# Shaping a nanobody against Ail/OmpX

The target is Ail/OmpX from Enterobacterales: MKSSIKVATLFMLAGMSGMAAANDTKSTVSLGYAFSNYKGNLSGNSPGANIKYNWEDLNSKWGVIGSVTRTSSDLKINNSDLKGSISHLSVLAGPSYAVSDMVSLYGLVGISHDRIKFPSEIGGADSVNSFAYGAGVRVTPISNWSVDLSYENMRNNRSEKTSEPLKIGTWAIGVGYSF

The starting nanobody, numbered sequentially rather than by an antibody scheme: QVQLVESGGGLVQAGGSLRLSCAASGNTGRYSVMGWYRQTPGSQRELVATILIRIGRPAGNTNYVDSVKGRFTISGDNAKNTVYLQMSSLKPEDTAVYYCNLGRVTVRGGPDYDYWGQGTQVTVSS

Co-folded model of the target and the binder:
């Protein structure tokens, strides 16, 4: 958790430094609510948060967007009182394009890190890194303020051949400020 | 639909050994935990041992109730959807009906149900 916060902070600071050096550009910082849905050999939902930074060249309408998402929740083993935890962290980046004065679209690729901590009766923890991808839209109805909506997907096929792969789909909705 | 078939129970002298097996058949790909529970008349079903079979990395994480640690070993063959309980140094208090369980690991809001075998009697005489 502390490491994830430090990484997000450094990303934000690095983006702001690049912003200060650029002309004819627009930066957008978005904060949002995230909601992960698990399918496969796990099932259920986890809430969390999302941060995005988009740097756009106003001349070309192309830009670069970065996205960090974290969700977490409790795990339950069988039909029992045993509980553990699961966390999902993704770091994605990709191109953005302003299709109009109000609307930008973007694509995202990157890595997710998913950690499962089991109840003390079972013991141990398991983690996996996987490829993740997504897409989203930013709508700017009022000067400098935007609404951001994205979906990212991850699938891990490293389980045994006889099990369903783990799939994580994550929605994020947020508000952005451009400067 | 899943079926669990247990075998290996029986009567054994104190200090002896038994090996229980449980084979799961059917659509098992959504289930991530197998285990053994035991129950004596008039008591609640007690967890004995569990093994993770399908979570994120190679299976094999195990857990045991304190009363059987060092004496019982759970193991599994994920290709055959089979779990084994090797019981050694058996004591009269280990006498119970032993049930195989196939369960899920769920995140909040997910469906949560499991399958049970019919049970196999283990009797340890003094």
């Amino acid at each position: 958790m502390k490491s994830s916060i430090k990484v997000a902070t450094l990303f934000m600071l690095a983006g702001m430094s690049g912003m200060a050096a650029a002309n004819d550009t627009k930066s957008t910082v978005s904060l949002g609510y995230a909601f992960s849905n698990y399918k496969g050999n796990l099932s259920g939902n986890s809430p969390g948060a999302n941060i995005k930074y988009n740097w756009e060249d106003l001349n070309s309408k192309w830009g670069v967007i970065g996205s960090v998402t974290r969700t977490s929740s409790d795990l339950k083993i069988n039909n029992s009182d045993l509980k553990g935890s699961i966390s999902h962290l993704s770091v994605l980046a990709g191109p953005s394009y302003a299709v109009s004065d109000m609307v930008s679209l973007y694509g995202l690729v990157g890595i997710s890190h998913d950690r499962i901590k089991f109840p003390s009766e079972i013991g141990g923890a398991d983690s996996v890194n996987s490829f993740a991808y997504g897409a989203g839209v930013r709508v700017t109805p009022i000067s400098n303020w935007s609404v951001d909506l994205s979906y990212e997907n991850m699938r891990n096929n490293r389980s045994e051949k006889t099990s369903e792969p783990l799939k994580i789909g994550t929605w994020a909705i947020g508000v952005g400020y451009s400067f | 639909q899943v079926q669990l078939v247990e075998s290996g129970g029986g009567l054994v002298q104190a200090g002896g050994s038994l090996r229980l097996s449980c084979a799961a058949s059917g659509n098992t790909g959504r289930y991530s935990v197998m285990g053994w529970y035991r129950q004596t008349p008039g008591s609640q079903r007690e967890l004995v041992a569990t093994i993770l079979i399908r979570i994120g990395r190679p299976a094999g994480n195990t857990n045991y109730v304190d009363s059987v640690k060092g004496r019982f070993t759970i193991s599994g063959d994920n290709a055959k959807n089979t779990v084994y309980l090797q019981m050694s140094s058996l004591k009269p208090e280990d006498t119970a009906v032993y049930y195989c369980n196939l369960g899920r690991v769920t995140v909040r809001g997910g469906p949560d149900y499991d399958y049970w075998g019919q049970g196999t009697q283990v009797t340890v005489s003094s």

Every structure and binding effect here is computed, not measured.

## CDR1 and the CDR3 strand

The first candidate carries R30->G in CDR1, where the arginine forms a salt bridge with target E164. The change is predicted to help binding, and this candidate becomes the incumbent. The pose shifts: G30 makes a backbone hydrogen bond with target N41, while binder Y31 settles against target I116 and F118 and hydrogen-bonds to D126. This new seating probably outweighs the lost contacts with E164.

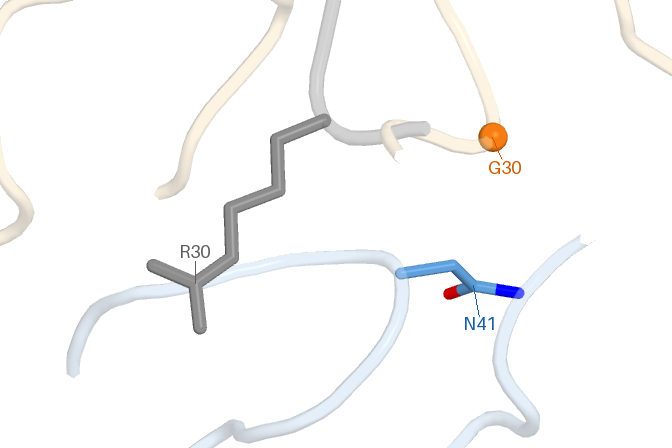
R30->G near target N41, with the old binder overlaid on the new pose, the old side chain gray, the new one orange and target residues blue. Here and below, any dashes link polar atoms that lie close in one sampled model; the text counts only contacts that most of the models share.

Next come Y31->F, at that same tyrosine, and G109->W, at a CDR3 glycine that grazes target G44, N45 and K76. In the prediction, the binder underperforms the incumbent. F31 keeps hydrophobic contacts but has no hydroxyl for target D126, W109 finds little to touch, and binder R108 loses its backbone bond to target N45. Either substitution could be responsible.

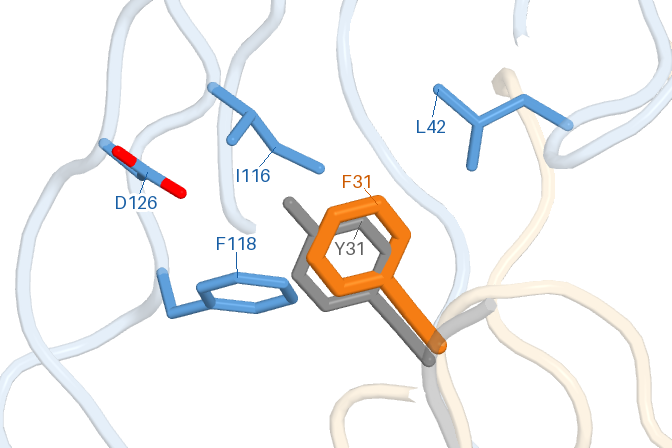
Y31->F with target L42, I116, F118 and D126.

T106->L and V107->M alter CDR3, where T106 pairs its backbone with target K76, and V107 bonds to the S43 backbone while resting among Y38, G44, N45 and I86. Introducing them lowers predicted affinity. Both larger side chains add contacts, but backbone-mediated bonds disappear at binder positions 107, 108 and 110. Extra bulk may disturb the strand pairing.

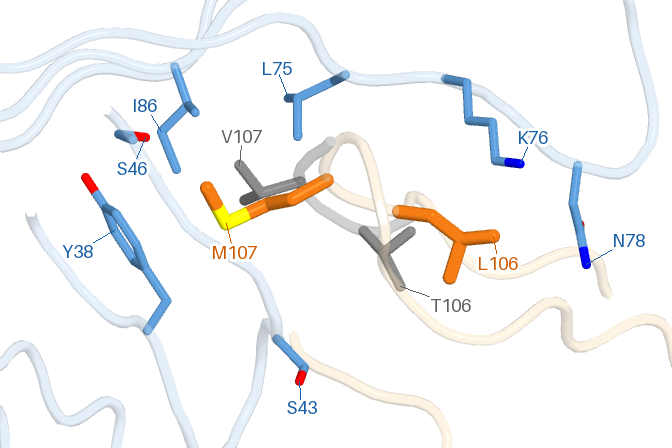
V107->M and T106->L with target residues including Y38, S43, K76 and N78.

## CDR2 and the surface around target I77

I55->F replaces a CDR2 isoleucine that leans on target S163. The change is predicted to be neutral, so the incumbent stays. The ring also reaches target T162, but these small polar residues probably offer little reward for more hydrophobic surface.

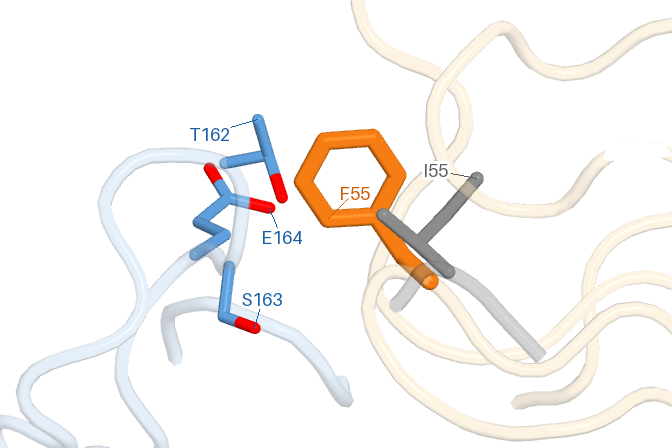
I55->F beside target T162, S163 and E164.

The next candidate combines V33->P and Y113->I. In CDR1, V33 contacts target I77 and I122; in CDR3, the Y113 backbone bonds to target N78. The modelled binder falls far below the incumbent. No reliable pose emerges, so contacts cannot explain the result, though proline restricts the backbone and might distort CDR1.

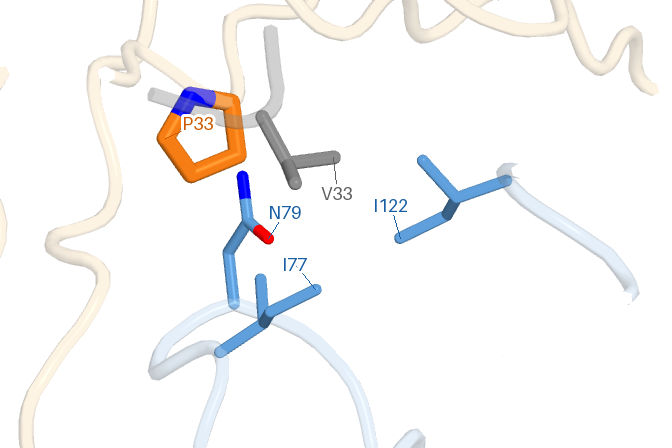
V33->P with target I77, N79 and I122.

G56->S changes a CDR2 glycine that skims target K161, and R108->K changes a CDR3 arginine that bonds to target S73 and pairs its backbone with N45 and D74. Introducing both leaves predicted affinity about the same, and neither is kept. S56 stays peripheral, while K108 loses the S73 bond but preserves the backbone pairing, which seems to matter more.

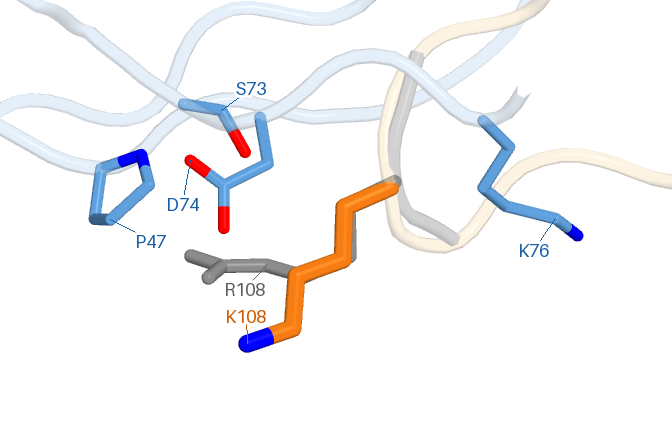
R108->K with target P47, S73, D74 and K76.

V33->L and Y113->A revisit the valine against target I77 and I122 and the tyrosine whose backbone bonds to N78. The pair is predicted to help binding greatly, giving a new incumbent. L33 contacts target I77 and N79 and bonds to N79 through its backbone, while A113 only brushes N78. Binder R54 also gains a salt bridge with target D126. Leucine may fill this site better, but removing the tyrosine could matter too.

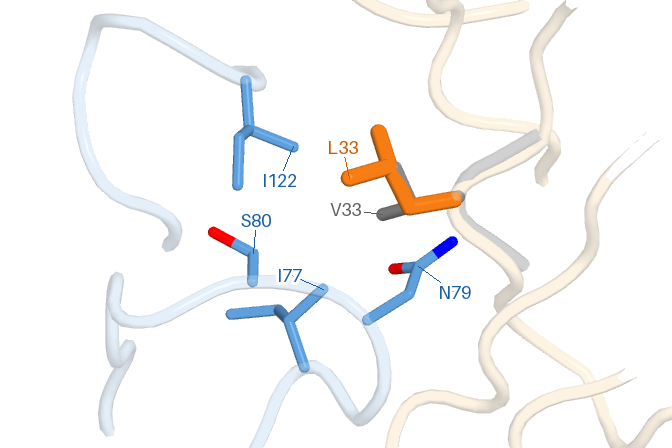
V33->L with target I77, N79, S80 and I122.

## CDR3 and its neighboring loops

R108->Y again replaces the arginine that bonds to target S73, N45 and D74. The modelled binder performs like the incumbent, which is retained. Tyrosine, like lysine, gives up the S73 bond and keeps the backbone pairing, suggesting that side-chain identity matters little in this setting.

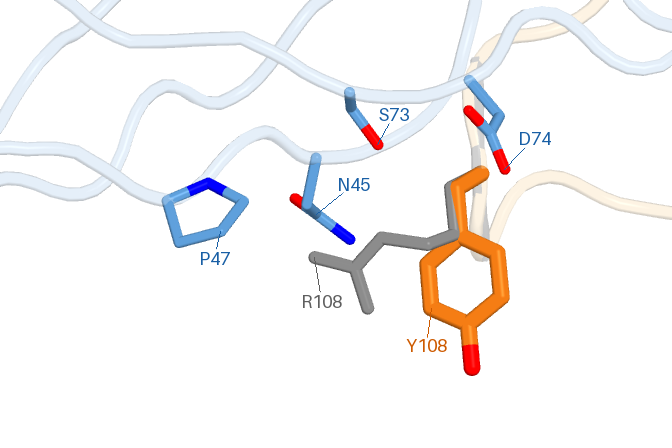
R108->Y with target N45, P47, S73 and D74.

L102->D changes a CDR3 leucine in only glancing contact with target N79. Introducing it lowers predicted affinity. Aspartate is just as peripheral, and binder R57 loses contact with target D126. The contacts explain little; perhaps leucine supports the loop's shape in a way a charged residue cannot.

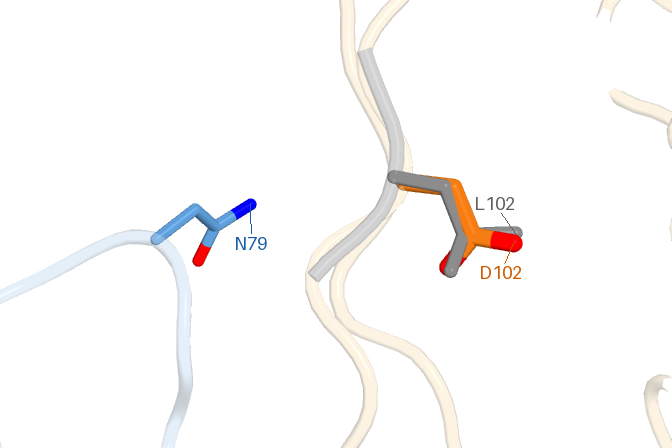
L102->D near target N79.

G30->E and T106->A follow. G30 has its backbone bond with target N41, and T106 pairs with the K76 backbone and now also bonds to N78. The changes are predicted to hurt binding. E30 gains a salt bridge with target R158, while A106 keeps the backbone pairing but loses the N78 bond. The missing hydroxyl may be the cost, though the glutamate cannot be cleared.

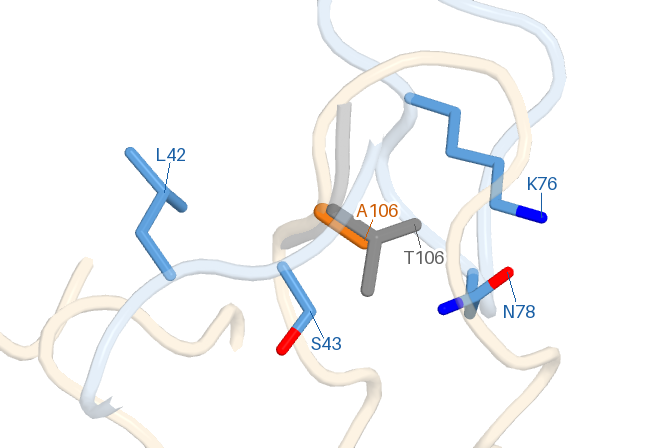
T106->A with target L42, S43, K76 and N78.

G56->T and G110->I replace two glycines: G56 has no lasting target contact, and the G110 backbone bonds to target K76. The candidate is predicted to underperform the incumbent by a wide margin. T56 bonds to target D126 and I110 touches G44, but the K76 bond and binder R54's salt bridge with D126 are gone. Branched side chains may force these loops out of shapes that glycine permits.

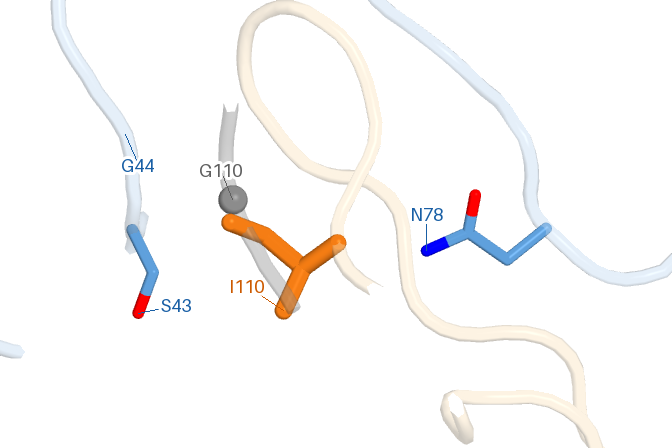
G110->I with target S43, G44 and N78.

Y31->G and L33->T act together on CDR1, where Y31 engages target I116, F118 and D126, and L33 engages I77 and N79. Introducing them sharply lowers predicted affinity. The complex cannot be modelled with confidence, plausibly because two hydrophobic anchors are removed or shrunk at once.

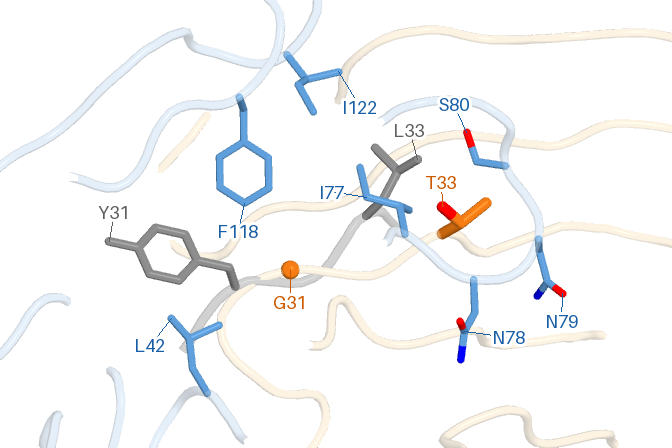
L33->T and Y31->G with target residues including I77, N79, F118 and I122.

## Around target N41, N45 and N79

G30->R restores the original arginine at the position bonded to target N41. It comes with V107->G, which removes a side chain nestled among target Y38, L42, G44, N45 and I86. The pair is predicted to help binding and becomes the incumbent.

R30 now adds a hydrogen bond to target N41 and lies along L42 and L166, despite the like charge of nearby R158. G107 keeps the backbone bond to target S43, and binder R108 draws closer to N45 and P47, though it loses its pairing with D74. Either substitution may drive the gain. Arginine has different partners than it had at the start, which could explain why both removing and restoring it accompany improvements.

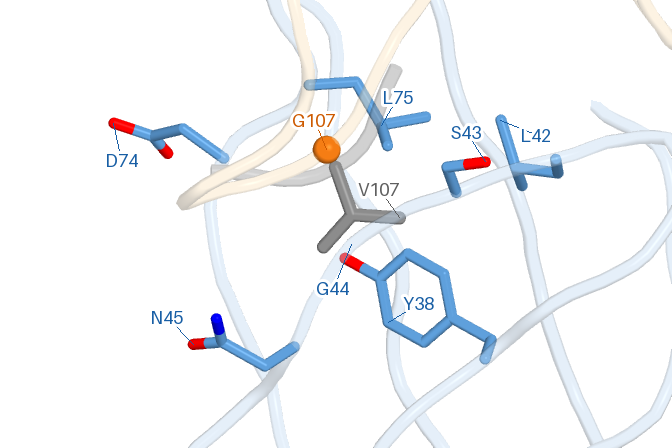
V107->G with target residues including Y38, L42, S43 and N45.

R30->L replaces that arginine against target N41, L42 and L166, and G103->A changes a CDR3 glycine lying lightly against N78 and N79. The modelled binder does far worse than the incumbent. L30 keeps only its backbone bond and packing with N41. A103 adds little, while binder L33 and N101 lose contacts with target N79. Both sites may contribute.

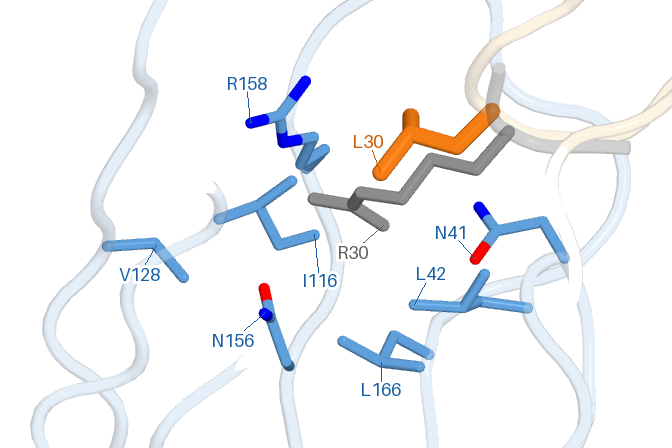
R30->L with target residues including N41, L42, R158 and L166.

Y31->R is paired with R108->Y. Y31 holds target I116, F118 and D126, while R108 now bonds to N45 and rests against P47 and S73. Introducing the pair greatly lowers predicted affinity. R31 scarcely engages the tyrosine's partners, binder R30 loses its bonds to target N41, and Y108 retains only backbone-mediated bonds. The earlier tolerance of Y108 points toward position 31, although R108 has more to lose in this incumbent.

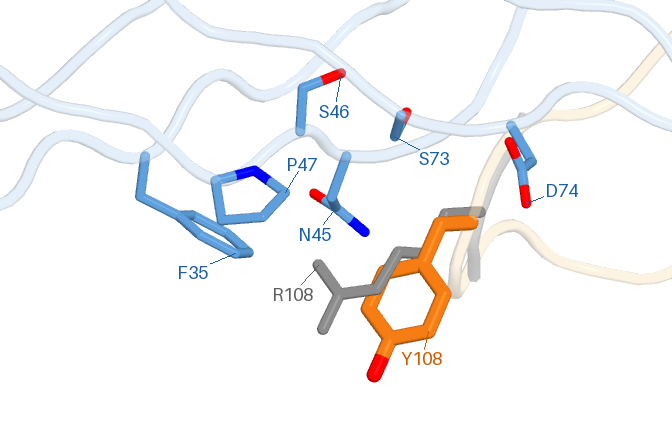
R108->Y with target residues including N45, P47, S73 and D74.

I55->F returns, with the isoleucine now just grazing target R158 and S163. The change is again predicted to be neutral and is not kept. F55 rests on target K161 and T162, apparently too polar a surface for an aromatic ring to exploit.

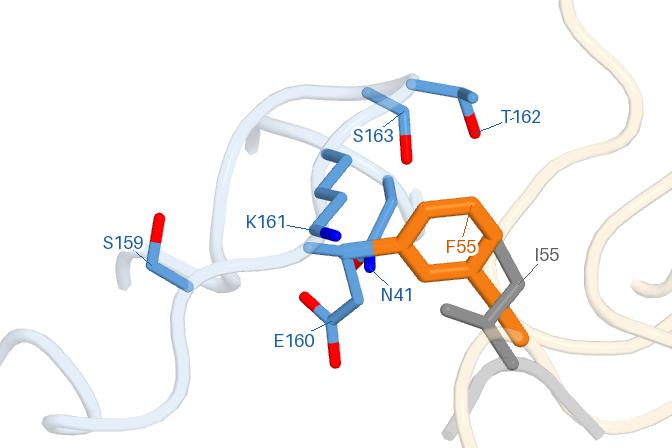
I55->F with target residues including K161, T162 and S163.

G103->T alone changes the glycine skirting target N78 and N79. In the prediction, the binder trails the incumbent badly. T103 presses against N78, and binder L33 and N101 lose the same N79 contacts as in the alanine candidate. This suggests that even a small side chain here disrupts the fit around N79.

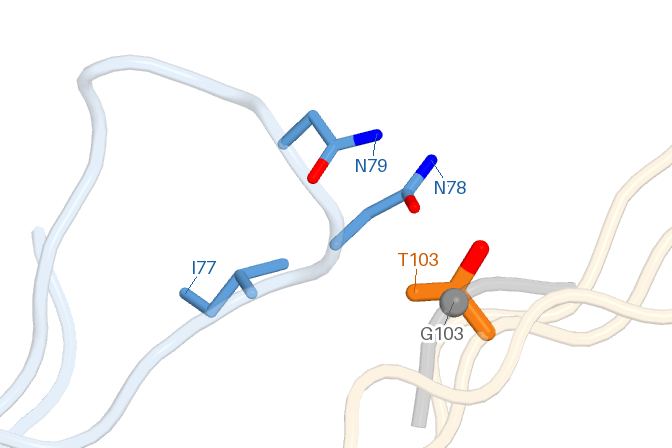
G103->T with target I77, N78 and N79.

## The resulting complex

The best design overall is the incumbent formed by G30->R and V107->G. It differs from the start by V33->L, V107->G and Y113->A, and is predicted to bind far better, with a confidently modelled interface.

Its sequence is: QVQLVESGGGLVQAGGSLRLSCAASGNTGRYSLMGWYRQTPGSQRELVATILIRIGRPAGNTNYVDSVKGRFTISGDNAKNTVYLQMSSLKPEDTAVYYCNLGRVTGRGGPDADYWGQGTQVTVSS

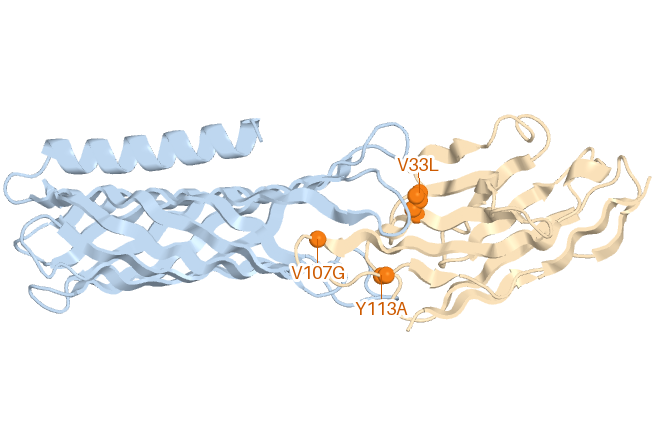
The whole final complex, with the target pale blue, the binder pale orange and side chains that differ from the start as orange spheres.

## What Ail/OmpX wants from a binder

The predictions favor hydrophobic anchors in CDR1: tyrosine at 31, with its ring on target I116 and F118 and its hydroxyl toward D126, and leucine at 33 against I77, N79 and I122, alongside alanine at 113. Arginine at 30 suits target N41, L42 and L166 in the final pose. In CDR2, L52 covers target F118 and I122 and R54 pairs with D126, though neither was varied.

In CDR3, the predictions favor backbone hydrogen bonding from positions 104 and 106 to 108 to target N78, K76, S43 and N45. The best design has threonine at 106, glycine at 107 and 110, and arginine at 108, where other residues were tolerated in earlier incumbents. Several of these preferences rest on paired substitutions and remain tentative.

The clearest things to avoid, each tested alone, are threonine in place of G103 and aspartate in place of L102. Candidates that replace Y31, put proline or threonine at 33, or add bulk at 106, 107, 109 or 110 also fare worse, and a ring at 55 brings no predicted gain. Preserving the backbone pairing and the fit around target N79 appears to count for more than adding contacts.